# A nanobody against S-adenosylmethionine decarboxylase

The starting design is a 112-residue nanobody that sits against helices and an adjoining loop of an S-adenosylmethionine decarboxylase proenzyme from the TACK group of archaea. Every structure here is computed, and every verdict on binding comes from a prediction about the interface, not from a measurement.

Target sequence: MGVELGRHLILEIQGCDPEKLAKAEEIERLLVEAARKSQLTIMGVKTHYFNPGATSMVIIGESHLSIHTWPEYGYAAVDIFVCRGKDPWKACKVIIEALKPEKVRALEIKRGVDTLIVEDVPSFFEKLSELERNEEVKRSIRES

Starting nanobody: EVQLVESGGGLVQAGGSLRLSCVASGIDVEKVSMAWYRQPPGNERDWVATIIRGKTYYADSVKGRFTVSRDNAKNTLYLQMNSLEPEDTATYYCWDDGNKIWGQGTLVTVSS

The two are predicted to dock like this:
Amino acid sequence: MGVELGRHLILEIQGCDPEKLAKAEEIERLLVEAARKSQLTIMGVKTHYFNPGATSMVIIGESHLSIHTWPEYGYAAVDIFVCRGKDPWKACKVIIEALKPEKVRALEIKRGVDTLIVEDVPSFFEKLSELERNEEVKRSIRES
Amino acid sequence: EVQLVESGGGLVQAGGSLRLSCVASGIDVEKVSMAWYRQPPGNERDWVATIIRGKTYYADSVKGRFTVSRDNAKNTLYLQMNSLEPEDTATYYCWDDGNKIWGQGTLVTVSS
């Protein structure tokens, strides 16, 4: 009998404007914004500039967010790992809206003790749109 | 015994200004990551601004109008709110990342 402890999104973000990926300060700001709009606790932030590209990591009370950018390829690798009860797709949406990629491939992983469930996300933008519509419906029901 | 106490809320006309204070005890505001959030009536709590090691970050809706600062001698976090709009009406909360503690909130009402 397994114990789920976290949800992990691994994102392959492609077709980004290189300028959106090049500035370490803007990449750090993006991760901080993503954590905050997901109501995650920030324990620390570390960013390193590689020229070109940057790595930024936000240690959160609920695990971590990280990004490494390769502006020369218009590519970023993103990790969103949050504890059970938190939704990694909220931070994902913030990052995608800012970077406006042409293509994203994703894995969603549920992790824990005797628990490893890996789900491919074959139609990423359709998935994101569906999740956004579901949140709108949930808000309408609570507010009505 | 960590405690955050917000103050400075009130009724203000659109276009006006307010400064909110968050007095902290049990922590050093200089050494922690802190944030301001707000909860509009009937809605979820939304992020407003964050200060991390002297750097400040703002939600798009308040950029250019709101400024976070701190006074280390008074152990106080501030939110200066300018050009207030009716959409800024909310209860404003101070947040300490280190201890995961909210203040009690201070109500800001912006009339049109």
């Amino acid at each position: 009998m397994g114990v789920e402890l976290g949800r992990h999104l691994i994102l392959e973000i492609q077709g980004c404007d290189p300028e959106k990926l090049a500035k370490a300060e803007e990449i750090e700001r993006l991760l901080v914004e993503a954590a905050r709009k997901s109501q995650l606790t920030i324990m620390g932030v570390k960013t390193h500039y590689f020229n070109p590209g940057a790595t930024s990591m936000v240690i959160i009370g609920e695990s971590h967010l990280s990004i490494h950018t390769w502006p020369e390829y218009g590519y970023a690798a993103v990790d969103i790992f949050v504890c059970r009860g938190k939704d990694p797709w909220k931070a994902c949406k913030v990052i995608i809206e800012a970077l406006k990629p042409e293509k994203v491939r994703a894995l969603e992983i549920k992790r824990g003790v005797d628990t490893l469930i890996v789900e491919d996300v074959p139609s990423f933008f359709e998935k994101l749109s569906e999740l956004e519509r579901n949140e709108e419906v949930k808000r309408s029901i609570r507010e009505s | 015994e960590v405690q955050l106490v917000e103050s400075g809320g009130g009724l203000v006309q659109a276009g006006g200004s307010l400064r909110l204070s968050c007095v902290a005890s049990g922590i050093d505001v200089e050494k922690v990551s802190m944030a301001w959030y707000r909860q509009p009536p009937g809605n979820e709590r939304d992020w407003v601004a964050t200060i991390i090691r002297g750097k400040t970050y703002y939600a798009d809706s308040v950029k250019g109008r709101f400024t976070v600062s701190r006074d280390n001698a008074k152990n106080t976090l501030y939110l200066q709110m300018n050009s207030l709009e009716p959409e800024d009406t909310a209860t404003y909360y101070c947040w300490d990342d280190g201890n995961k503690i909210w203040g009690q909130g201070t109500l800001v009402t912006v009339s049109s």

Residues are numbered sequentially along each chain, not by an antibody scheme. The binder's Ser33, Trp47, Thr50 and Asp97 surround target Arg36. In CDR2, Lys55 and Tyr57 meet target Glu28, while CDR3 lies along target Thr41 and Ile42. Framework Glu44 forms salt bridges with target Arg139 and Arg142.

All substitutions are in the binder. Each variant is built on and compared with the reference, the best design up to that point.

## CDR2 and the surroundings of target Arg36

The first variant, A59L, replaces a CDR2 alanine that has no stable contact with the target. The modelled interface improves, and the variant becomes the reference. Leu59 just reaches target Lys37, while binder Glu44 loses its salt bridge to target Arg142. Leucine may add a little nonpolar contact with the lysine's stem, though so light a touch hardly explains the gain.

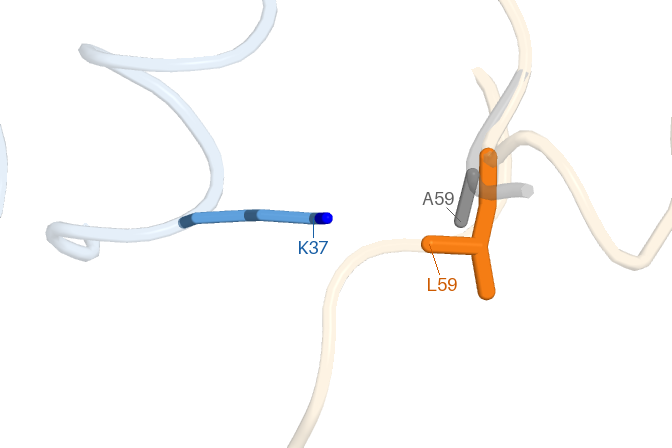
A59L beside target Lys37, with the old side chain gray, the new one orange and target residues blue. Throughout, dashed lines are the polar contacts of just the one model drawn; a bond that most other predictions lack is treated as absent in the text.

T50Q+L59Y+D97Y alters that leucine along with Thr50, which hydrogen-bonds to target Arg36 and rests against it. The third residue, Asp97, forms a salt bridge with the same arginine, lies against target Thr41 and Ile42, and hydrogen-bonds to the Ile42 backbone. Computed binding goes down sharply, and the nanobody can no longer be placed reliably. Losing the negative charge beside the arginine is a plausible cause, but the substitutions cannot be separated.

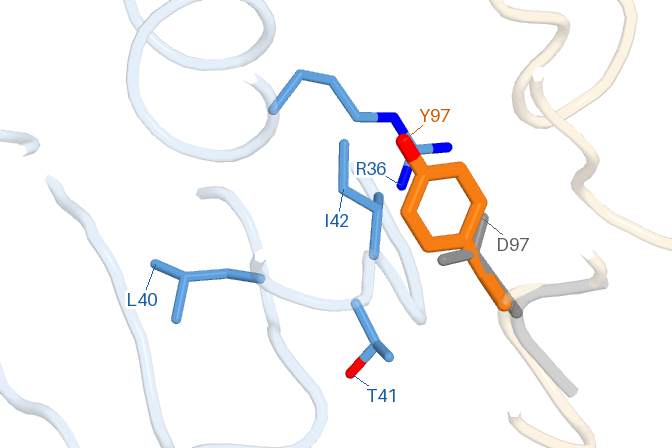
D97Y overlaid on the earlier pose, with target Arg36, Leu40, Thr41 and Ile42.

A35V+L59F+D97W puts larger hydrophobic residues at Leu59, Asp97 and the binder's Ala35, which grazes target Arg36. The modelled interface deteriorates badly, leaving no dependable pose. Tryptophan cannot replace the aspartate's charge, and valine may crowd the arginine.

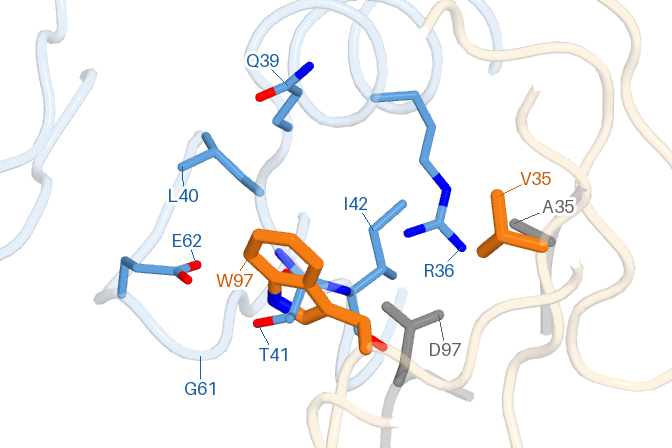
D97W and A35V overlaid on the earlier pose, near target Arg36 and Gln39 to Ile42.

A35M+L59V changes the binder residues that lightly touch target Arg36 and Lys37, respectively. The pair is predicted to impair binding severely, and the pose is uncertain. Methionine may be too long for the space beside the arginine, although shortening Leu59 could also contribute.

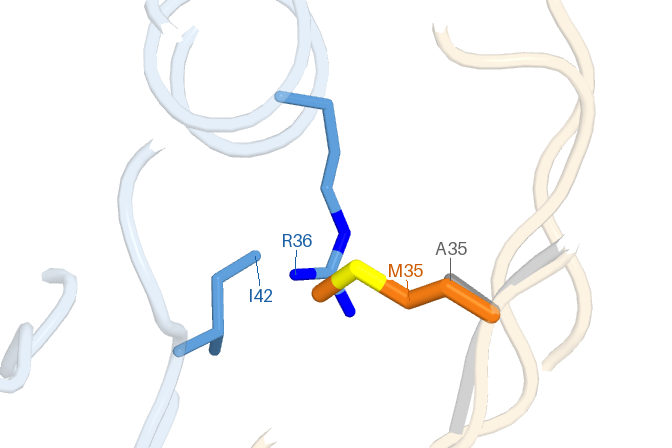
A35M overlaid on the earlier pose, with target Arg36 and Ile42.

Y57R+D97R replaces Asp97 together with Tyr57, which hydrogen-bonds to target Glu28 and lies over target Arg29 and Val32. Computed binding falls far below the reference, with no trustworthy placement. Both new arginines would bring positive charge near target arginines, so repulsion may compound the loss of the original contacts.

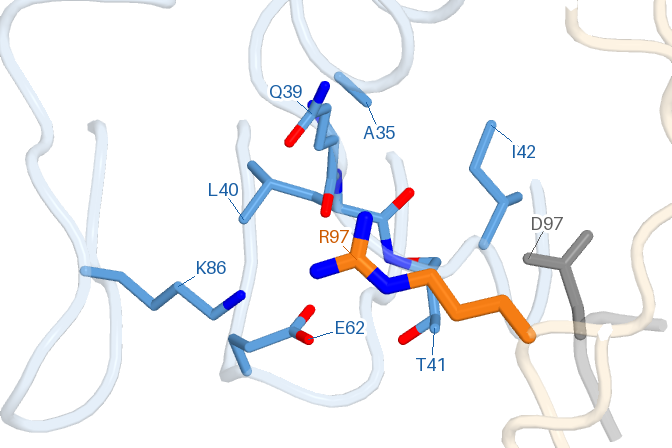
D97R overlaid on the earlier pose, with target residues including Gln39 to Ile42, Glu62 and Lys86.

I52W enlarges a CDR2 side chain that rests against target Ile42. This alone is predicted to impair binding greatly, and no clear pose emerges. The two isoleucines make a compact hydrophobic contact that probably has no room for an indole ring.

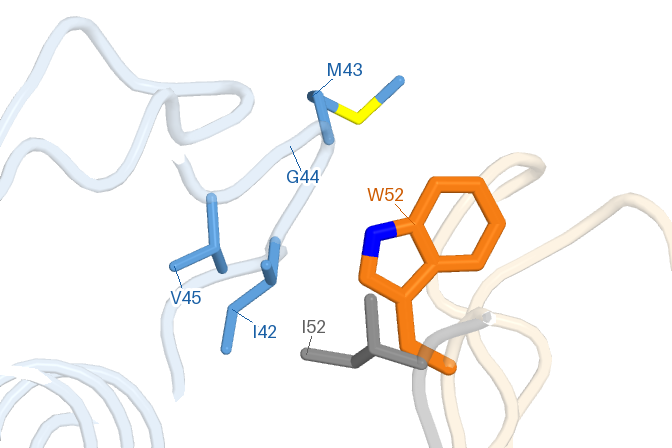
I52W overlaid on the earlier pose, beside target Ile42 to Val45.

## CDR3, CDR1 and the loop at target Thr41

K100G removes a CDR3 side chain that leans on target Thr41. Computed binding stays about level, and the reference is unchanged. Gly100 makes no lasting contact, but binder Tyr37 gains a hydrogen bond to the backbone of target Arg36. Either the lysine contributes little here or the new bond offsets its loss.

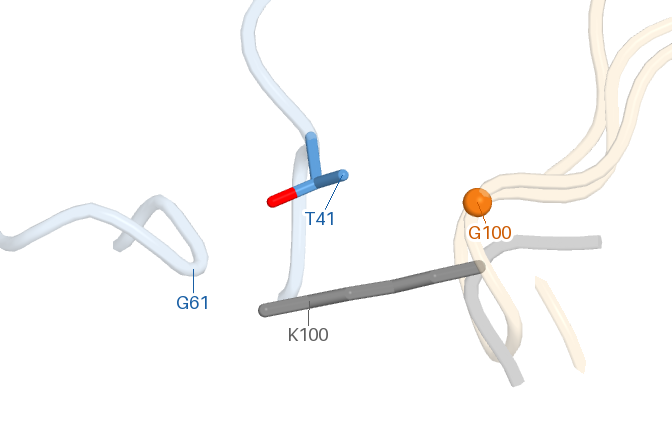
K100G with target Thr41 and Gly61.

D97W on its own replaces the aspartate that links target Arg36 to the Ile42 backbone. The modelled interface deteriorates drastically, and the nanobody's position becomes unreliable. This substitution is therefore damaging by itself and could account for the result of A35V+L59F+D97W. A small carboxylate can pair with an arginine and accept a backbone hydrogen bond, which likely explains why tyrosine, arginine and tryptophan all appear in poorly scoring variants here.

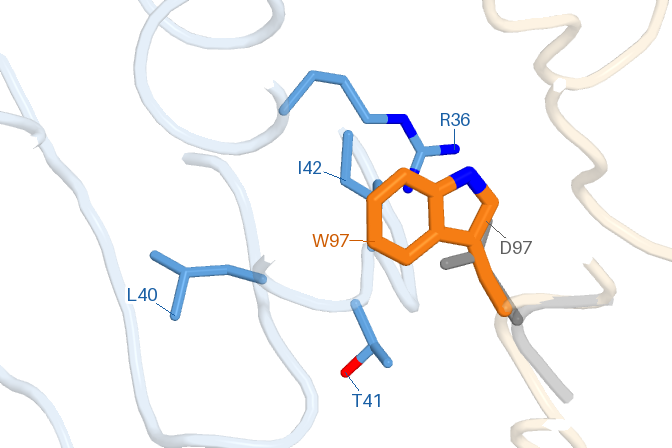
D97W overlaid on the earlier pose, with target Arg36, Leu40, Thr41 and Ile42.

M34G strips the side chain from a CDR1 residue that has only marginal contact with target Arg36. Computed binding goes down steeply, and the pose is in doubt. That faint contact does not explain the result. This position usually points into a nanobody's core, so glycine may loosen the structure that presents its neighbours.

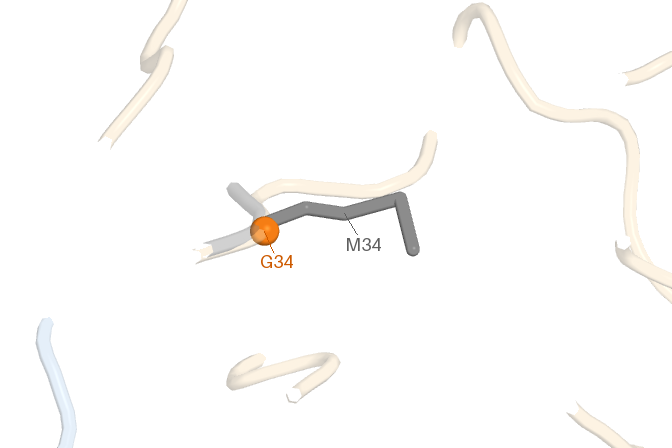
M34G overlaid on the earlier pose, with no target residue near enough to be drawn.

R53D+G98F+K100G combines the removal of Lys100 from target Thr41 with changes at Arg53 and Gly98, neither of which holds a contact with the target. The combination is predicted to improve binding and becomes the reference. Phe98 brushes target Met43, while Asp53 and Gly100 make no persistent contacts. Binder Tyr37 again bonds to the backbone of target Arg36, and binder Asp60 is no longer close to the like charge of target Glu33. Since K100G alone is neutral, the gain presumably involves at least one of the other substitutions, perhaps through added hydrophobic contact or lower positive charge.

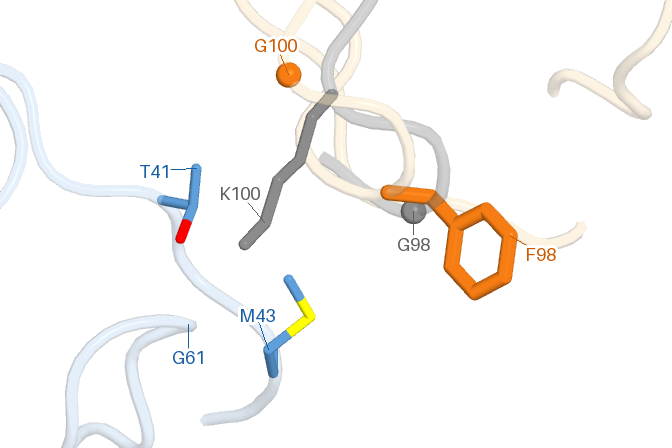
K100G and G98F with target Thr41, Met43 and Gly61.

## Target Glu28 and the CDR1 face

S33V+K55W replaces Ser33, which in this reference hydrogen-bonds to the backbone of target Ile42, and Lys55, the salt-bridge partner of target Glu28. The modelled interface deteriorates greatly, and no placement is convincing. Tryptophan cannot pair with the glutamate's charge, and branched valine may fit poorly against the target's loop. Either could be responsible.

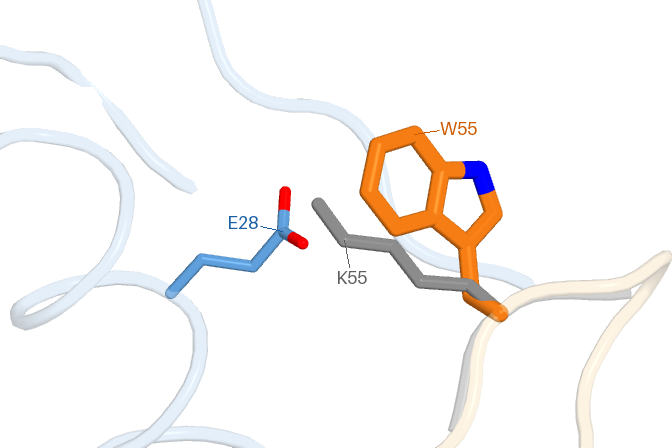
K55W overlaid on the earlier pose, beside target Glu28.

Y57K+Y58V replaces adjacent tyrosines. Tyr57 hydrogen-bonds to target Glu28 and covers it along with Arg29 and Val32, whereas Tyr58 only skims Arg29. A large drop in computed binding follows, with an unresolved pose. Lysine might pair with the glutamate but, like arginine before it, probably cannot match the ring's broad contact with the helix. A share for Y58V cannot be excluded.

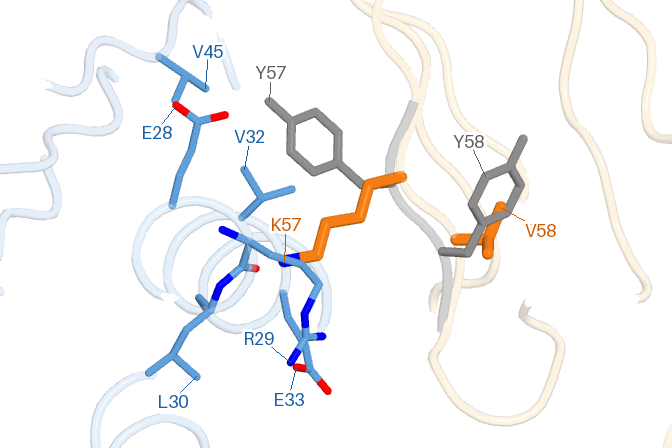
Y57K and Y58V overlaid on the earlier pose, with target residues including Glu28, Arg29, Val32 and Glu33.

S33Y+A35K lengthens the binder's Ser33, bonded to the backbone of target Ile42, and its Ala35, at the edge of target Arg36. The pair is predicted to impair binding heavily, and the nanobody has no reliable position. Both may overfill a tight space, and the lysine would also put positive charge beside the arginine.

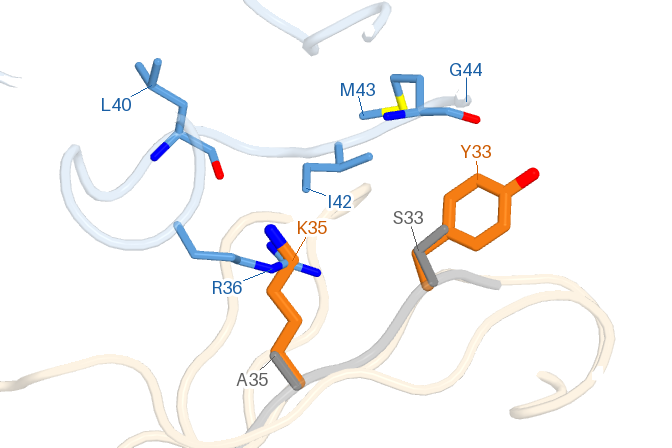
S33Y and A35K overlaid on the earlier pose, with target Arg36, Leu40 and Ile42 to Gly44.

S33G+N99S removes the serine's hydroxyl from the backbone of target Ile42 and shortens Asn99, which has no regular target contact. Computed binding goes up, and this variant becomes the reference. Gly33 lightly touches target Arg36, and Ser99 remains out of contact. Binder Tyr37 now also rests against the arginine, while Thr50 keeps only its hydrogen bond to it. The serine's bond is evidently dispensable. Extra room at position 33 would fit the results with valine and tyrosine, but N99S may contribute too.

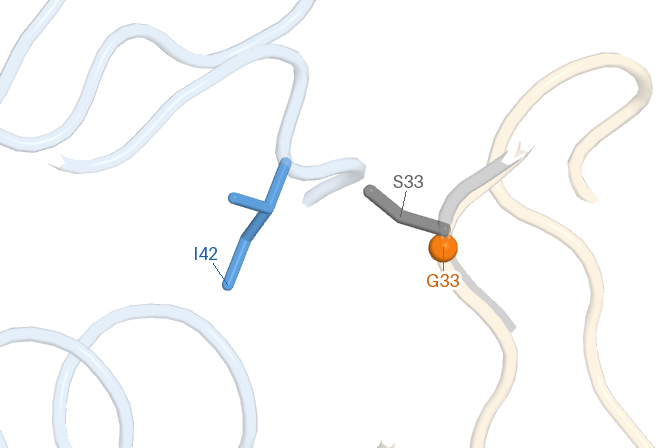
S33G beside target Ile42.

## Around target Thr41 and Ile42

G100K restores the original lysine in place of a glycine that now just grazes target Thr41. The modelled interface deteriorates sharply, although a pose is still obtained, with Lys100 lying against the threonine again. The contacts do not explain this, since lysine and glycine were about equal earlier. The intervening substitutions, including those at neighbouring positions 98 and 99, may have made CDR3 dependent on glycine's flexibility or small size.

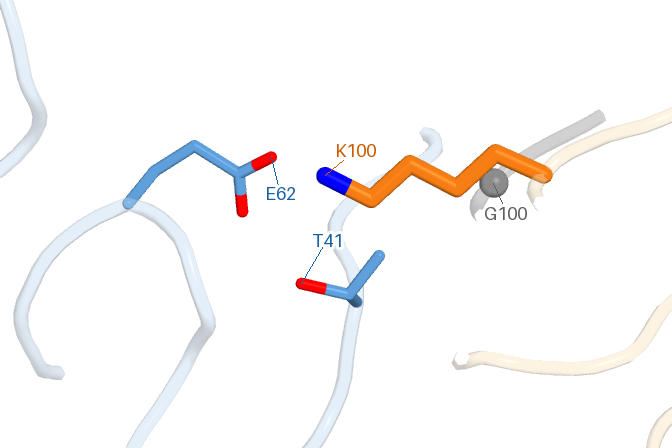
G100K with target Thr41 and Glu62.

T50V+Y57R+D97Q changes Thr50 and Asp97, both polar partners of target Arg36, and Tyr57, which covers target Glu28, Arg29 and Val32. Computed binding goes down a long way, and the pose cannot be trusted. Valine has threonine's shape without its hydroxyl, glutamine is polar but lacks aspartate's charge, and arginine lacks tyrosine's aromatic ring. Any of these losses could matter.

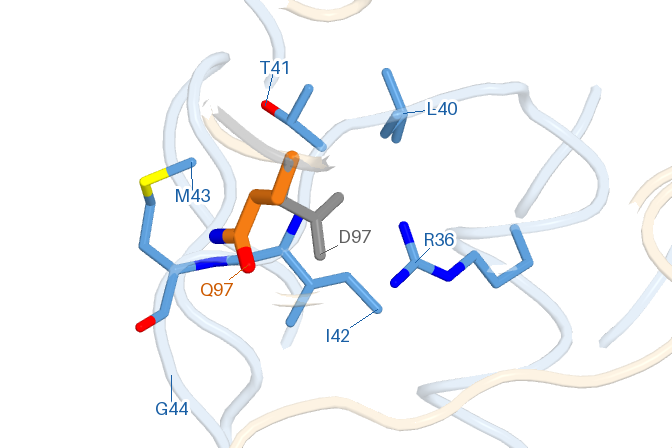
D97Q overlaid on the earlier pose, with target Arg36 and Leu40 to Gly44.

## The whole interface

The best design overall is the reference produced by S33G+N99S, which carries S33G+R53D+A59L+G98F+N99S+K100G relative to the start. It is predicted to bind far better than the starting nanobody, and its interface is modelled with confidence.

Final nanobody: EVQLVESGGGLVQAGGSLRLSCVASGIDVEKVGMAWYRQPPGNERDWVATIIDGKTYYLDSVKGRFTVSRDNAKNTLYLQMNSLEPEDTATYYCWDDFSGIWGQGTLVTVSS

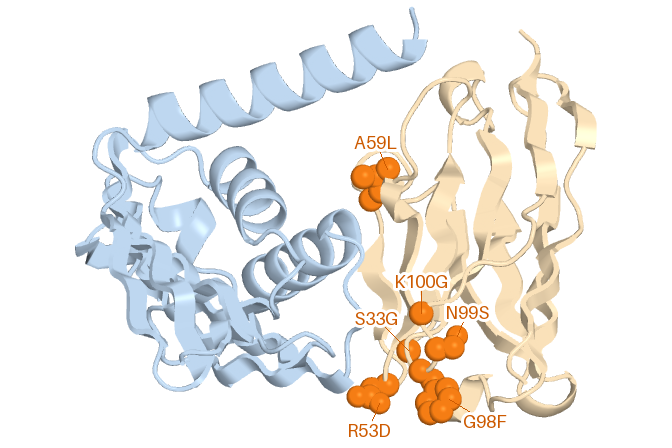
The final complex, with the target pale blue, the binder pale orange and side chains that differ from the start as orange spheres.

## What this target wants from a binder

The predictions favor a close, partly polar enclosure of target Arg36. Binder Asp97 supplies the negative charge and also bonds to the backbone of target Ile42. Thr50 and Tyr37 add hydrogen bonds to the arginine, while Ala35 and Trp47 sit against it.

Around this centre, they favor a compact hydrophobic residue at binder position 52 against target Ile42, and retain Trp95 over target Gln39 and Thr41. Along the helix, the favored design keeps aromatic Tyr57 and positive Lys55 by target Glu28, though neither is tested alone. Binder Glu44 and Asp60 offer negative charges to target Arg139 and Arg29, respectively, while binder Lys63 remains a possible source of repulsion near Arg29.

The models also favor leucine at binder position 59 and glycine at 100 once the other substitutions are present. Single substitutions argue against tryptophan at 52 or 97 and against glycine at 34. Combined variants argue, less firmly, for keeping positions 33 and 35 small and for avoiding new positive charge beside the target's arginines.